Scientist: The target is a phosphoesterase from Bacillota, possibly just one domain of it: MRILVVSDTHGDVYSLQQAVLQQPKAEVIIHLGDGASEASDLKFQYPNKAVLQVRGNCDWGNSLPIFGIQTIEGKRFFFTHGHAYHAKSGMLSLVMAARENHADVLLFGHTHLAVTDYENGLYIMNPGTLSGSGCGRKTYGIVDITPAGIVTNIMNLR

The starting antibody Fv, numbered sequentially along each chain, is: VH: QVQLVQSGAEVKKPGSSVKVSCKASGGSFSSYPIIWVRQAPGQGLEWMGRIIPSVGNTNYAQKFQGRVTITADKSTTTAYMELSSLRSEDTAVYYCARGLDNDIFSAIADWGQGTLVTVSS VL: DIQMTQSPSTLSASVGDRVTITCRASQSISNYLAWYQQKPGKAPKLLIYKASTLQSGVPSRFSGSGSGTEFTLTISSLQPDDFATYYCQQYRSSPFTFGQGTKLEIK

Co-folded model of the target and the binder:
């Protein structure tokens, strides 16, 4: 099972679409916030894919949750934008929340800094940003759930 | 273990909408997928969509996209399915159901009794 | 959408017979297959999930096998209570489609 992880699209519809097209075998898409409109449109464009969304600090006037907890192929995901957990000030609150929820995988955004890490049974990923503002790399994440375990990768948008 | 009780049968005119309720009791609700399946008279089962009440996330079969809305009220442990722009082909028994487990990829374990919706002029 | 094709559409059998129903997926679904039994006027009942795992409370005469695109439901010794319609369902990719059904009738 392949899971596409994207965040902080900030209205860059084209970059989001390119990430999805580069990963056609991803059956689940998780959008970590700051792009609620373009993320919501993916449900119509890709009706065979499961699209999960959380609210970022820039997502106004919607009913999206601040965080999500979901089992996907037997692995427990804790995913959030991270602004409510002060992600720019450190990882402590995020990791504590993920462990309290018995997560196998923590996904967060907000910082626009791509990272993948592993700590005491917890996989940690920030996919970076797909924003079209042009100063940094556009990146997205992949989480593969295999019989051998969880594999995480950060991909550059080409 | 969980019991799902649906609202009663309805007769509708073409072009109208129907909203079927599904009350869950005796088991967990918010973390499990709640699924809607229909069955036209003498026909097979057709998956319509599902909701995950804890996150409010929905997924619909493309055939129903734009006509179906699935919602859930966690405080009353009730799910709803609304189908708009009804046609005679929408005459069916509508089932709500709960997934076997809390995985997105879950088989269906617990079924409601079904709600007959008849669409006729 | 993944199409699920069952065969046969109708099966006539006697009490005590061994019966086999097959289900074919249009693309690989790994082991994400369920089998349901439905009697007239009743909701479906889950028999088997993950292709071969027997649901709690289901008699051991029911068994499932297969992976990928080919799956089989077997009833080892048919009982009077087993005359019903049987459906397979894939739950790997949305929409989680059902087979068209197999009606098991008494001979």
């Amino acid at each position: 099972m392949r899971i596409l992880v994207v965040s902080d699209t900030h209205g860059d519809v084209y970059s989001l679409q390119q990430a999805v097209l580069q990963q056609p075998k991803a059956e689940v898409i998780i959008h970590l916030g700051d792009g609620a409109s373009e993320a919501s449109d993916l449900k119509f464009q890709y009706p065979n894919k499961a699209v999960l969304q959380v609210r970022g600090n820039c997502d106004w006037g919607n009913s999206l949750p601040i965080f999500g907890i979901q089992t996907i192929e037997g692995k427990r995901f804790f995913f959030t934008h991270g602004h409510a957990y002060h992600a720019k000030s450190g990882m402590l609150s995020l990791v504590m929340a993920a462990r309290e929820n018995h997560a196998d995988v923590l996904l967060f955004g907000h910082t626009h800094l791509a990272v993948t890490d592993y700590e005491n049974g917890l996989y940690i990923m920030n996919p970076g940003t797909l924003s079209g503002s042009g100063c940094g790399r556009k990146t997205y994440g992949i989480v593969d759930i295999t019989p051998a375990g969880i594999v995480t990768n950060i991909m550059n948008l080409r | 273990q969980v019991q799902l009780v649906q609202s009663g049968a309805e007769v509708k005119k073409p072009g109208s909408s129907v909203k079927v309720s599904c009350k869950a009791s005796g088991g967990s609700f918010s973390s499990y997928p709640i699924i809607w399946v229909r069955q036209a008279p003498g026909q097979g089962l057709e998956w319509m969509g599902r909701i995950i009440p804890s996150v409010g996330n929905t997924n619909y079969a493309q055939k129903f996209q734009g006509r179906v809305t699935i919602t859930a009220d966690k405080s009353t442990t009730t799910a709803y399915m609304e189908l708009s722009s009804l046609r005679s082909e929408d005459t069916a028994v509508y089932y709500c159901a709960r997934g076997l487990d809390n995985d997105i990829f879950s088989a269906i374990a617990d079924w409601g009794q079904g709600t007959l919706v008849t669409v006729s002029s | 959408d993944i199409q699920m094709t069952q065969s046969p559409s109708t099966l006539s059998a006697s009490v005590g017979d061994r019966v086999t129903i097959t289900c074919r997926a249009s693309q690989s679904i790994s082991n994400y297959l369920a089998w349901y039994q439905q009697k007239p006027g009743k909701a479906p009942k889950l028999l088997i999930y993950k292709a071969s795992t027997l649901q709690s409370g289901v008699p051991s005469r029911f068994s499932g096998s297969g992976s990928g695109t080919e799956f089989t439901l077997t009833i080892s010794s048919l009982q009077p209570d087993d005359f019903a319609t049987y459906y397979c369902q894939q739950y790997r990719s949305s929409p989680f489609t059902f087979g068209q059904g197999t009606k098991l009738e008494i001979k």

Colleague: All the structures and binding effects here are predictions from a model, not experimental results.

Scientist: What does heavy-chain D103N do?

Colleague: It is predicted to bind worse. In CDR-H3, D103 rests against target T71 and I72 and hydrogen-bonds to the backbone of E73 and G74. The variant cannot be placed reliably, so its contacts are unknown. Backbone NH groups suit a carboxylate, and the neutral amide is probably a poorer partner.

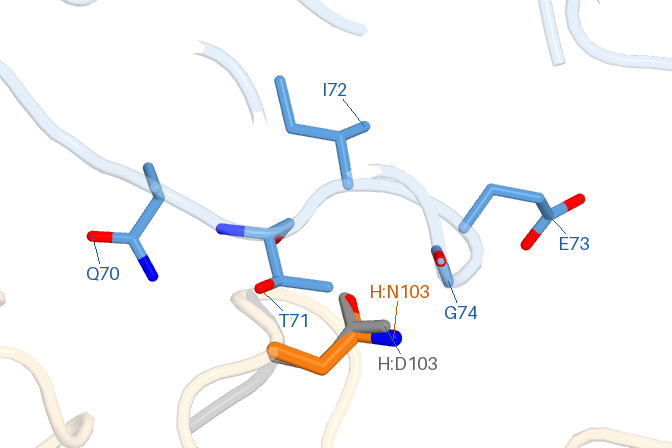
Heavy-chain D103N beside target T71, I72, E73 and G74, with the old side chain gray, the new one orange and target residues blue. Each close-up shows one of several predicted models, with close polar atoms joined by dashes; the text goes by what most predictions agree on, which may be fewer bonds.

Scientist: And next door, heavy-chain I104T?

Colleague: The calculation strongly disfavors it. I104 lies against target L52, Q70 and I72, and its backbone hydrogen-bonds to that of T71. With threonine, no dependable binding mode emerges. A smaller, more polar side chain presumably covers this largely hydrophobic strand surface poorly.

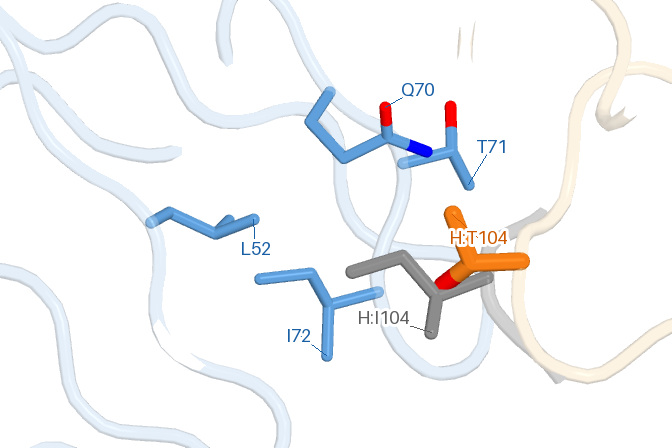
Heavy-chain I104T, overlaid on the earlier design's pose, with target L52, Q70, T71 and I72.

Scientist: How does light-chain S94D fare?

Colleague: Far worse, by prediction. S94 in CDR-L3 touches N48 in a target loop, while the aspartate variant has no trustworthy placement. A larger, charged side chain may be hard to accommodate where no positive partner is evident.

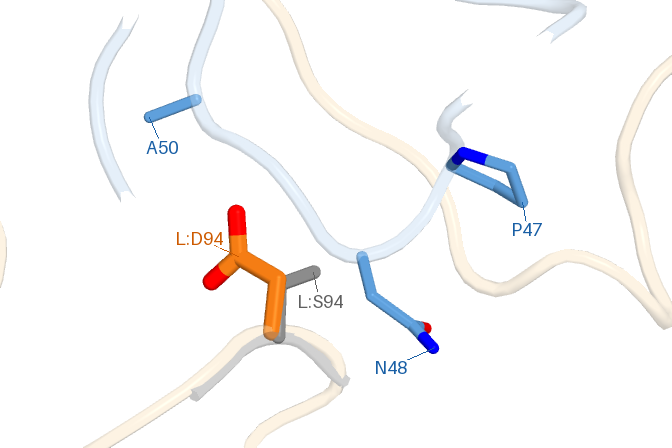
Light-chain S94D, overlaid on the earlier design's pose, with target P47, N48 and A50.

Scientist: What about heavy-chain R50T, in CDR-H2?

Colleague: Predicted binding is much worse. R50 only grazes target A50, yet without it the arrangement of the complex becomes uncertain. So faint a contact does not explain the loss.

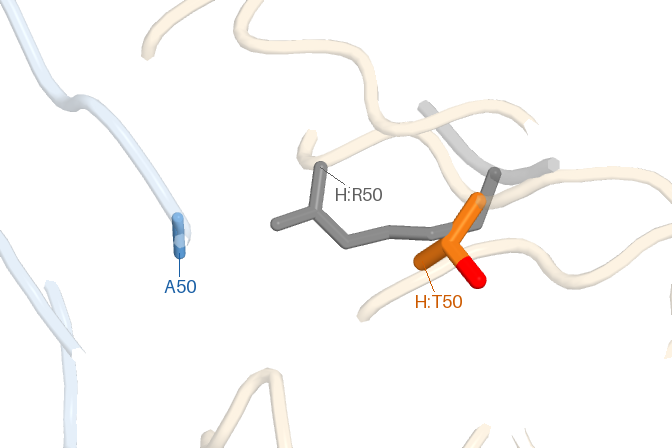
Heavy-chain R50T near target A50.

Scientist: Staying in that loop, what happens with heavy-chain I52F?

Colleague: The modelled interface is about as good as before. Phenylalanine leans on target Q70, as isoleucine does. Heavy-chain I104 gains contact with target A50, but heavy-chain F105 loses I72 and light-chain S94 loses N48. These shifts may cancel, and the working design keeps isoleucine.

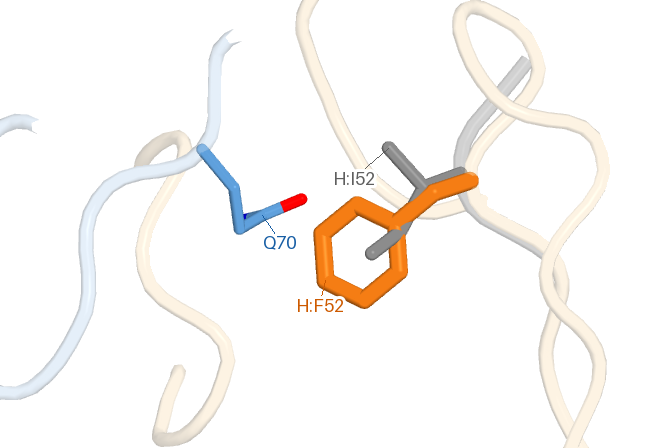
Heavy-chain I52F beside target Q70.

Scientist: And light-chain R92Q?

Colleague: That is heavily disfavored by the calculation. R92 in CDR-L3 lies against target M1 and forms salt bridges with E27 and E73. The variant's position on the target is unresolved. Glutamine can hydrogen-bond but carries no charge, so the likely cost is the lost pairing with those glutamates.

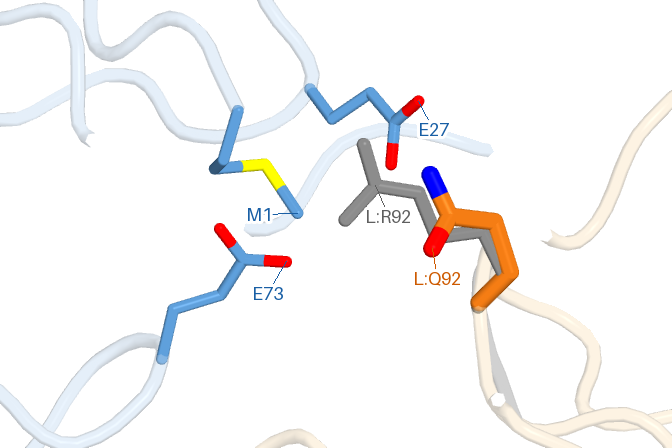
Light-chain R92Q, overlaid on the earlier design's pose, with target M1, E27 and E73.

Scientist: Back in CDR-H3, what does heavy-chain I104K give?

Colleague: Much worse predicted binding, and no reliable model of the complex. Lysine has a long aliphatic stem, but it would bring a charge to where isoleucine meets target L52, Q70 and I72. Taken with threonine, this suggests the site needs a nonpolar side chain.

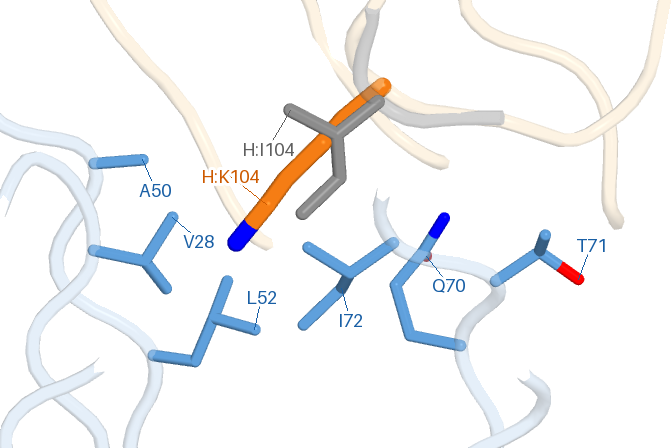
Heavy-chain I104K, overlaid on the earlier design's pose, with target V28, A50, L52, Q70, T71 and I72.

Scientist: How about heavy-chain F105I?

Colleague: The calculation disfavors it. The F105 ring covers a hydrophobic patch made of target M1, V28 and I72. The variant's contacts are too uncertain to read, but isoleucine, though also hydrophobic, may lack the reach and flat face to span that patch.

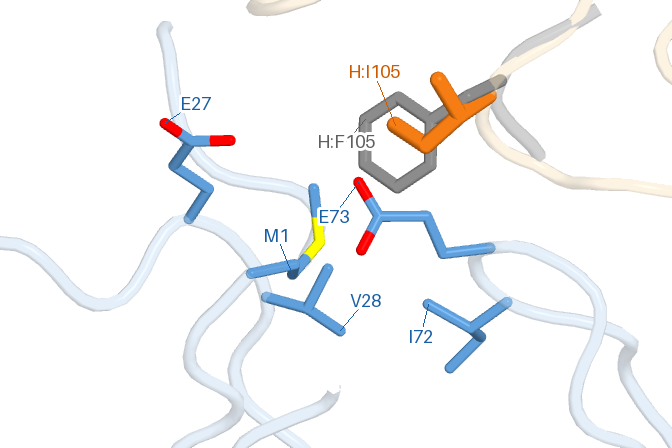
Heavy-chain F105I near target M1, E27, V28, I72 and E73.

Scientist: What comes of heavy-chain R50V?

Colleague: It is predicted to bind far worse and, like the threonine variant, finds no convincing placement. Arginine's glancing contact with target A50 again offers little explanation. Both replacements are short, branched and neutral, so its length or charge may matter, perhaps in supporting the neighboring loops.

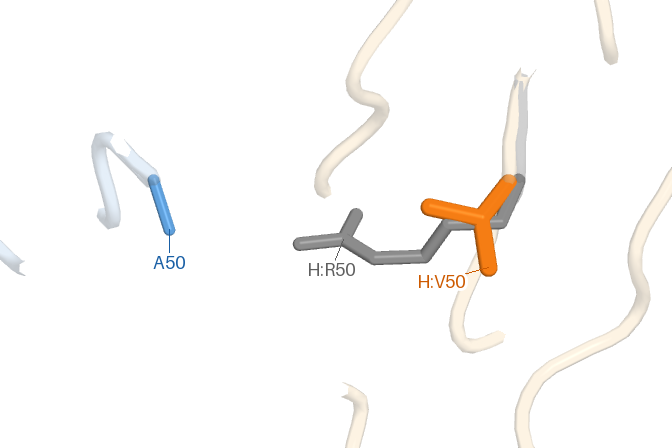
Heavy-chain R50V, overlaid on the earlier design's pose, with target A50.

Scientist: And heavy-chain I104L?

Colleague: The modelled interface improves greatly. Leucine keeps target Q70, I72 and the backbone hydrogen bond with T71, while exchanging L52 for V28 and A50. Light-chain S94 also gains a backbone hydrogen bond to target N48, and heavy-chain I52 loses Q70.

Scientist: Why would an isomer matter so much?

Colleague: Leucine branches one carbon farther from the backbone, which plausibly fits this hollow better while keeping the nonpolar character that threonine and lysine lack. The mutation enters the working design.

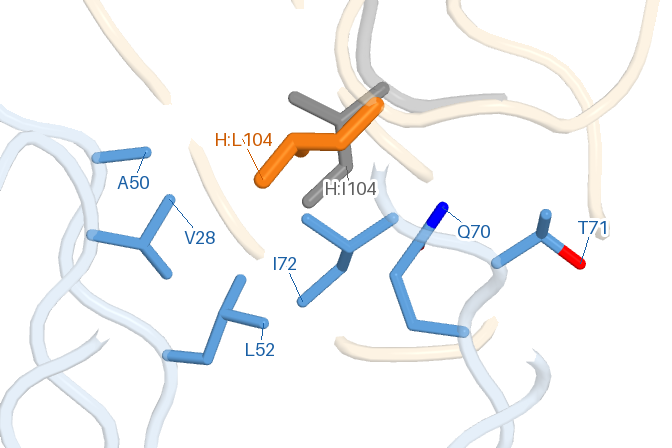
Heavy-chain I104L among target V28, A50, L52, Q70, T71 and I72.

Scientist: On that background, what does light-chain S93R do?

Colleague: The calculation favors it. S93 in CDR-L3 hardly reaches target N48, whereas arginine lies against both N48 and E27. Light-chain R92 gives up its salt bridge with E27, but a long, positive side chain beside that glutamate seems to more than compensate. R93 is carried forward too.

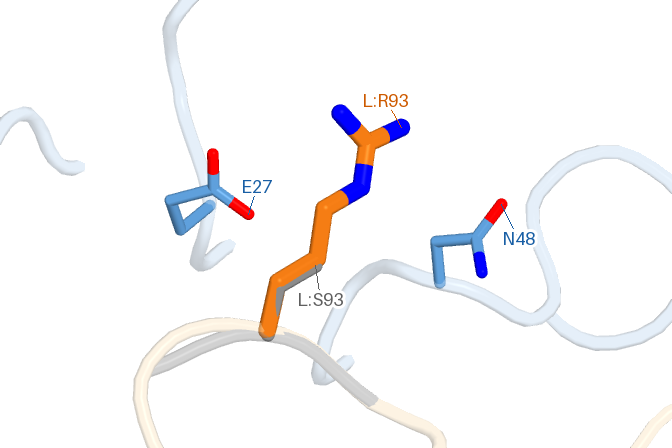
Light-chain S93R with target E27 and N48.

Scientist: What about heavy-chain N59R?

Colleague: The modelled interface deteriorates sharply. N59 in CDR-H2 hydrogen-bonds to the backbone of target P47 and K49. Arginine bonds to the N48 backbone instead and presses against N48 and K49. Meanwhile light-chain D1, R93 and S94 each lose an interaction with N48, so the long side chain appears to disturb the light chain's hold on this loop.

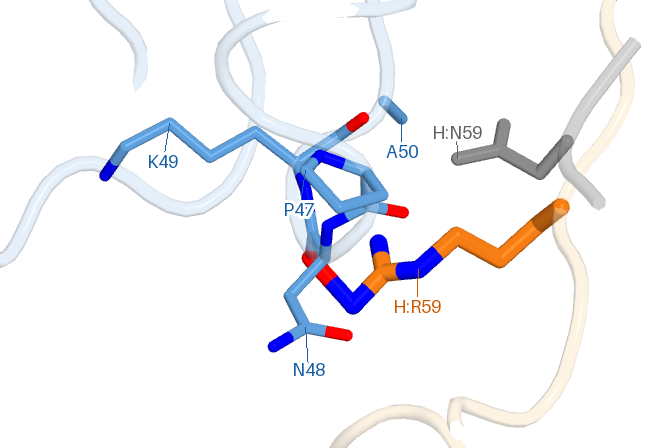
Heavy-chain N59R with target P47, N48, K49 and A50.

Scientist: And light-chain Y32W, in CDR-L1?

Colleague: It is predicted to bind much worse. Y32 both touches target E73 and hydrogen-bonds to it, and tryptophan keeps only the touch. Light-chain R92 also loses target M1, and light-chain D1 and R93 lose N48. The missing hydroxyl and the bulkier ring could both contribute.

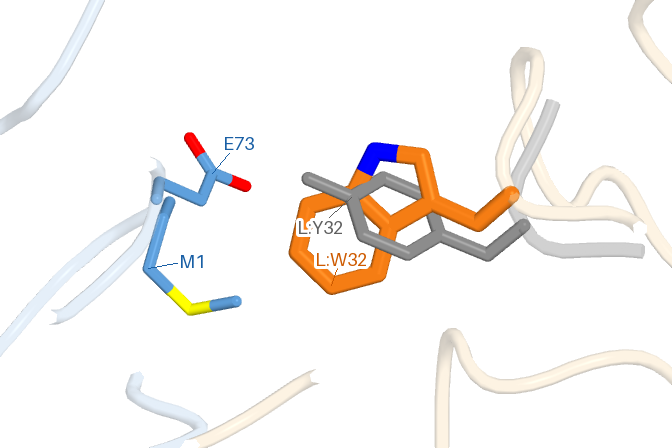
Light-chain Y32W with target M1 and E73.

Scientist: How does heavy-chain N57L turn out?

Colleague: Predicted binding is essentially unchanged. N57 in CDR-H2 hydrogen-bonds to the target V51 backbone and touches L52. Leucine drops the bond but contacts A50 and L52, and heavy-chain V55 now meets L52 too. Light-chain D1 and S94 lose their hydrogen bonds to target N48. It looks like an even trade of polar for hydrophobic contact, and N57 stays.

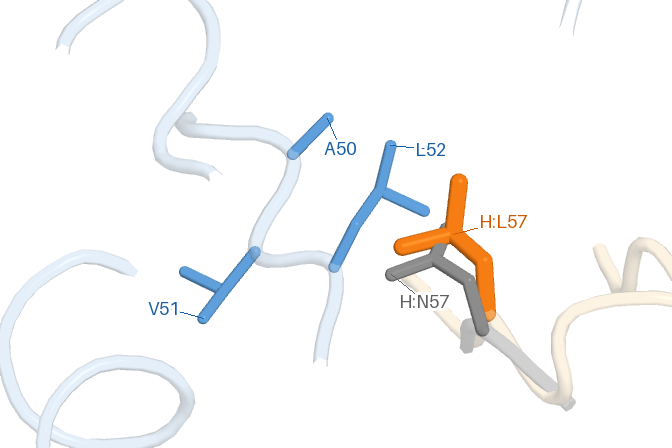
Heavy-chain N57L with target A50, V51 and L52.

Scientist: Nearby, what does heavy-chain V55L do?

Colleague: The modelled interface improves. V55 only skims target L52, P65, G68, I69, Q70 and F79, while leucine settles against G68 and F79. Its extra length probably closes a gap to that nonpolar surface. Heavy-chain Q65, in the framework, gains contact with target F44, though heavy-chain N59 loses its bond to K49. The working design takes on L55.

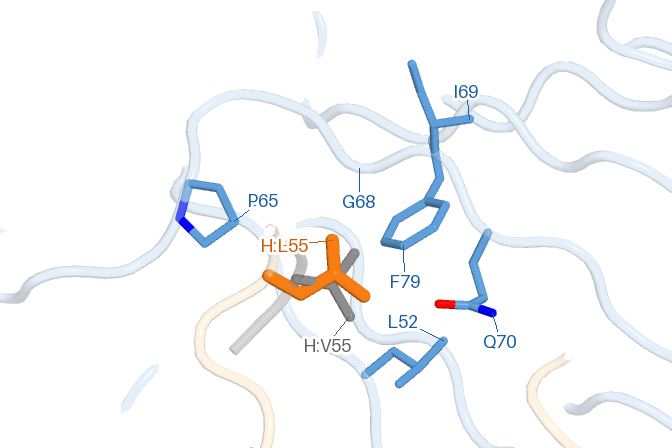
Heavy-chain V55L with target L52, P65, G68, I69, Q70 and F79.

Scientist: What happens with heavy-chain L104G?

Colleague: The calculation disfavors it by a wide margin. In the current working design, L104 contacts target V28, A50, L52, Q70 and I72, and with glycine the complex has no credible pose. Glycine could in principle keep the backbone bond to T71, but it would leave the hollow empty and may loosen the loop.

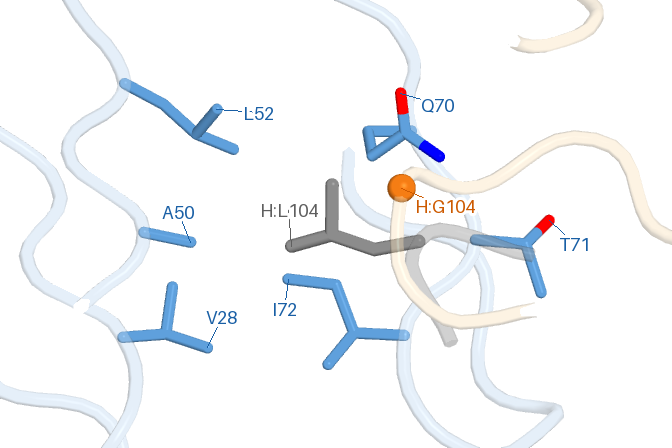
Heavy-chain L104G, overlaid on the earlier design's pose, with target V28, A50, L52, Q70, T71 and I72.

Scientist: And heavy-chain F105W?

Colleague: Binding is predicted to be worse. Tryptophan keeps target M1 and V28 but contacts E27 in place of I72. Light-chain R92 loses both M1 and its salt bridge with E73, and light-chain D1 loses its bond to N48. The larger ring may crowd the light chain. Since isoleucine is also disfavored, phenylalanine's size and shape seem to matter beyond hydrophobicity alone.

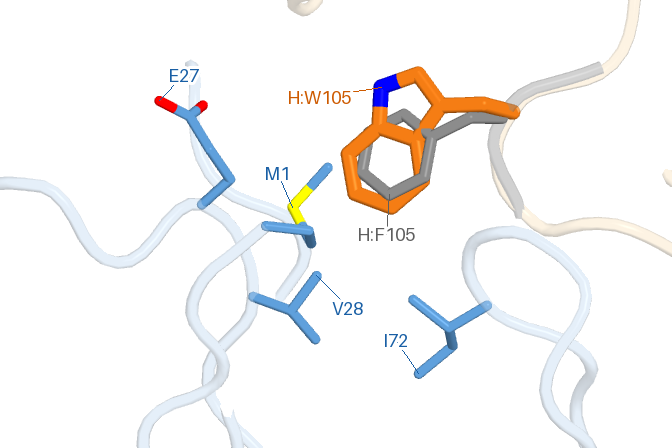
Heavy-chain F105W with target M1, E27, V28 and I72.

Scientist: Which design comes out best overall?

Colleague: The one with heavy-chain V55L/I104L and light-chain S93R. It is predicted to bind far better than the start, and its interface is modelled with confidence, with R93 now forming a salt bridge to target E27. Its sequence is: VH: QVQLVQSGAEVKKPGSSVKVSCKASGGSFSSYPIIWVRQAPGQGLEWMGRIIPSLGNTNYAQKFQGRVTITADKSTTTAYMELSSLRSEDTAVYYCARGLDNDLFSAIADWGQGTLVTVSS VL: DIQMTQSPSTLSASVGDRVTITCRASQSISNYLAWYQQKPGKAPKLLIYKASTLQSGVPSRFSGSGSGTEFTLTISSLQPDDFATYYCQQYRRSPFTFGQGTKLEIK

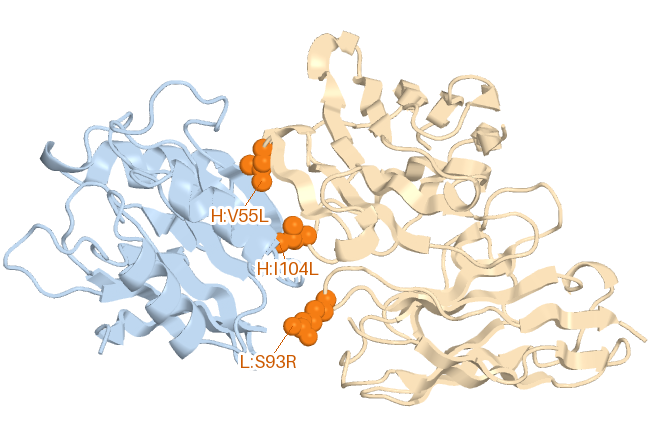
The whole final complex, with the target pale blue, the binder pale orange and side chains that differ from the start as orange spheres.

Scientist: So what does this target want from a binder?

Colleague: The predictions favor well-fitted hydrophobic side chains on its strands. On the heavy chain, that means leucine at 104 for the hollow around target V28, A50, L52 and I72, phenylalanine at 105 for M1, V28 and I72, and leucine at 55 for G68 and F79. Heavy-chain N102 through L104 also hydrogen-bond along target Q70 to G74, with aspartate preferred to asparagine at 103.

Around that core, they favor positive charge at light-chain 92 and 93 for target E73 and E27, and light-chain Y32 as a hydrogen-bond donor to E73. Compact, neutral polar residues at heavy-chain 59 and light-chain 94 suit the target's P47 to K49 loop.

Scientist: And what should a designer avoid?

Colleague: On the heavy chain, the calculation disfavors threonine, lysine or glycine at 104, isoleucine or tryptophan at 105, and arginine at 59. On the light chain, it disfavors tryptophan at 32, glutamine at 92 and aspartate at 94. Heavy-chain 52 and 57 each tolerate a hydrophobic substitution without predicted gain, while heavy-chain R50 appears worth keeping despite how little of the target it touches.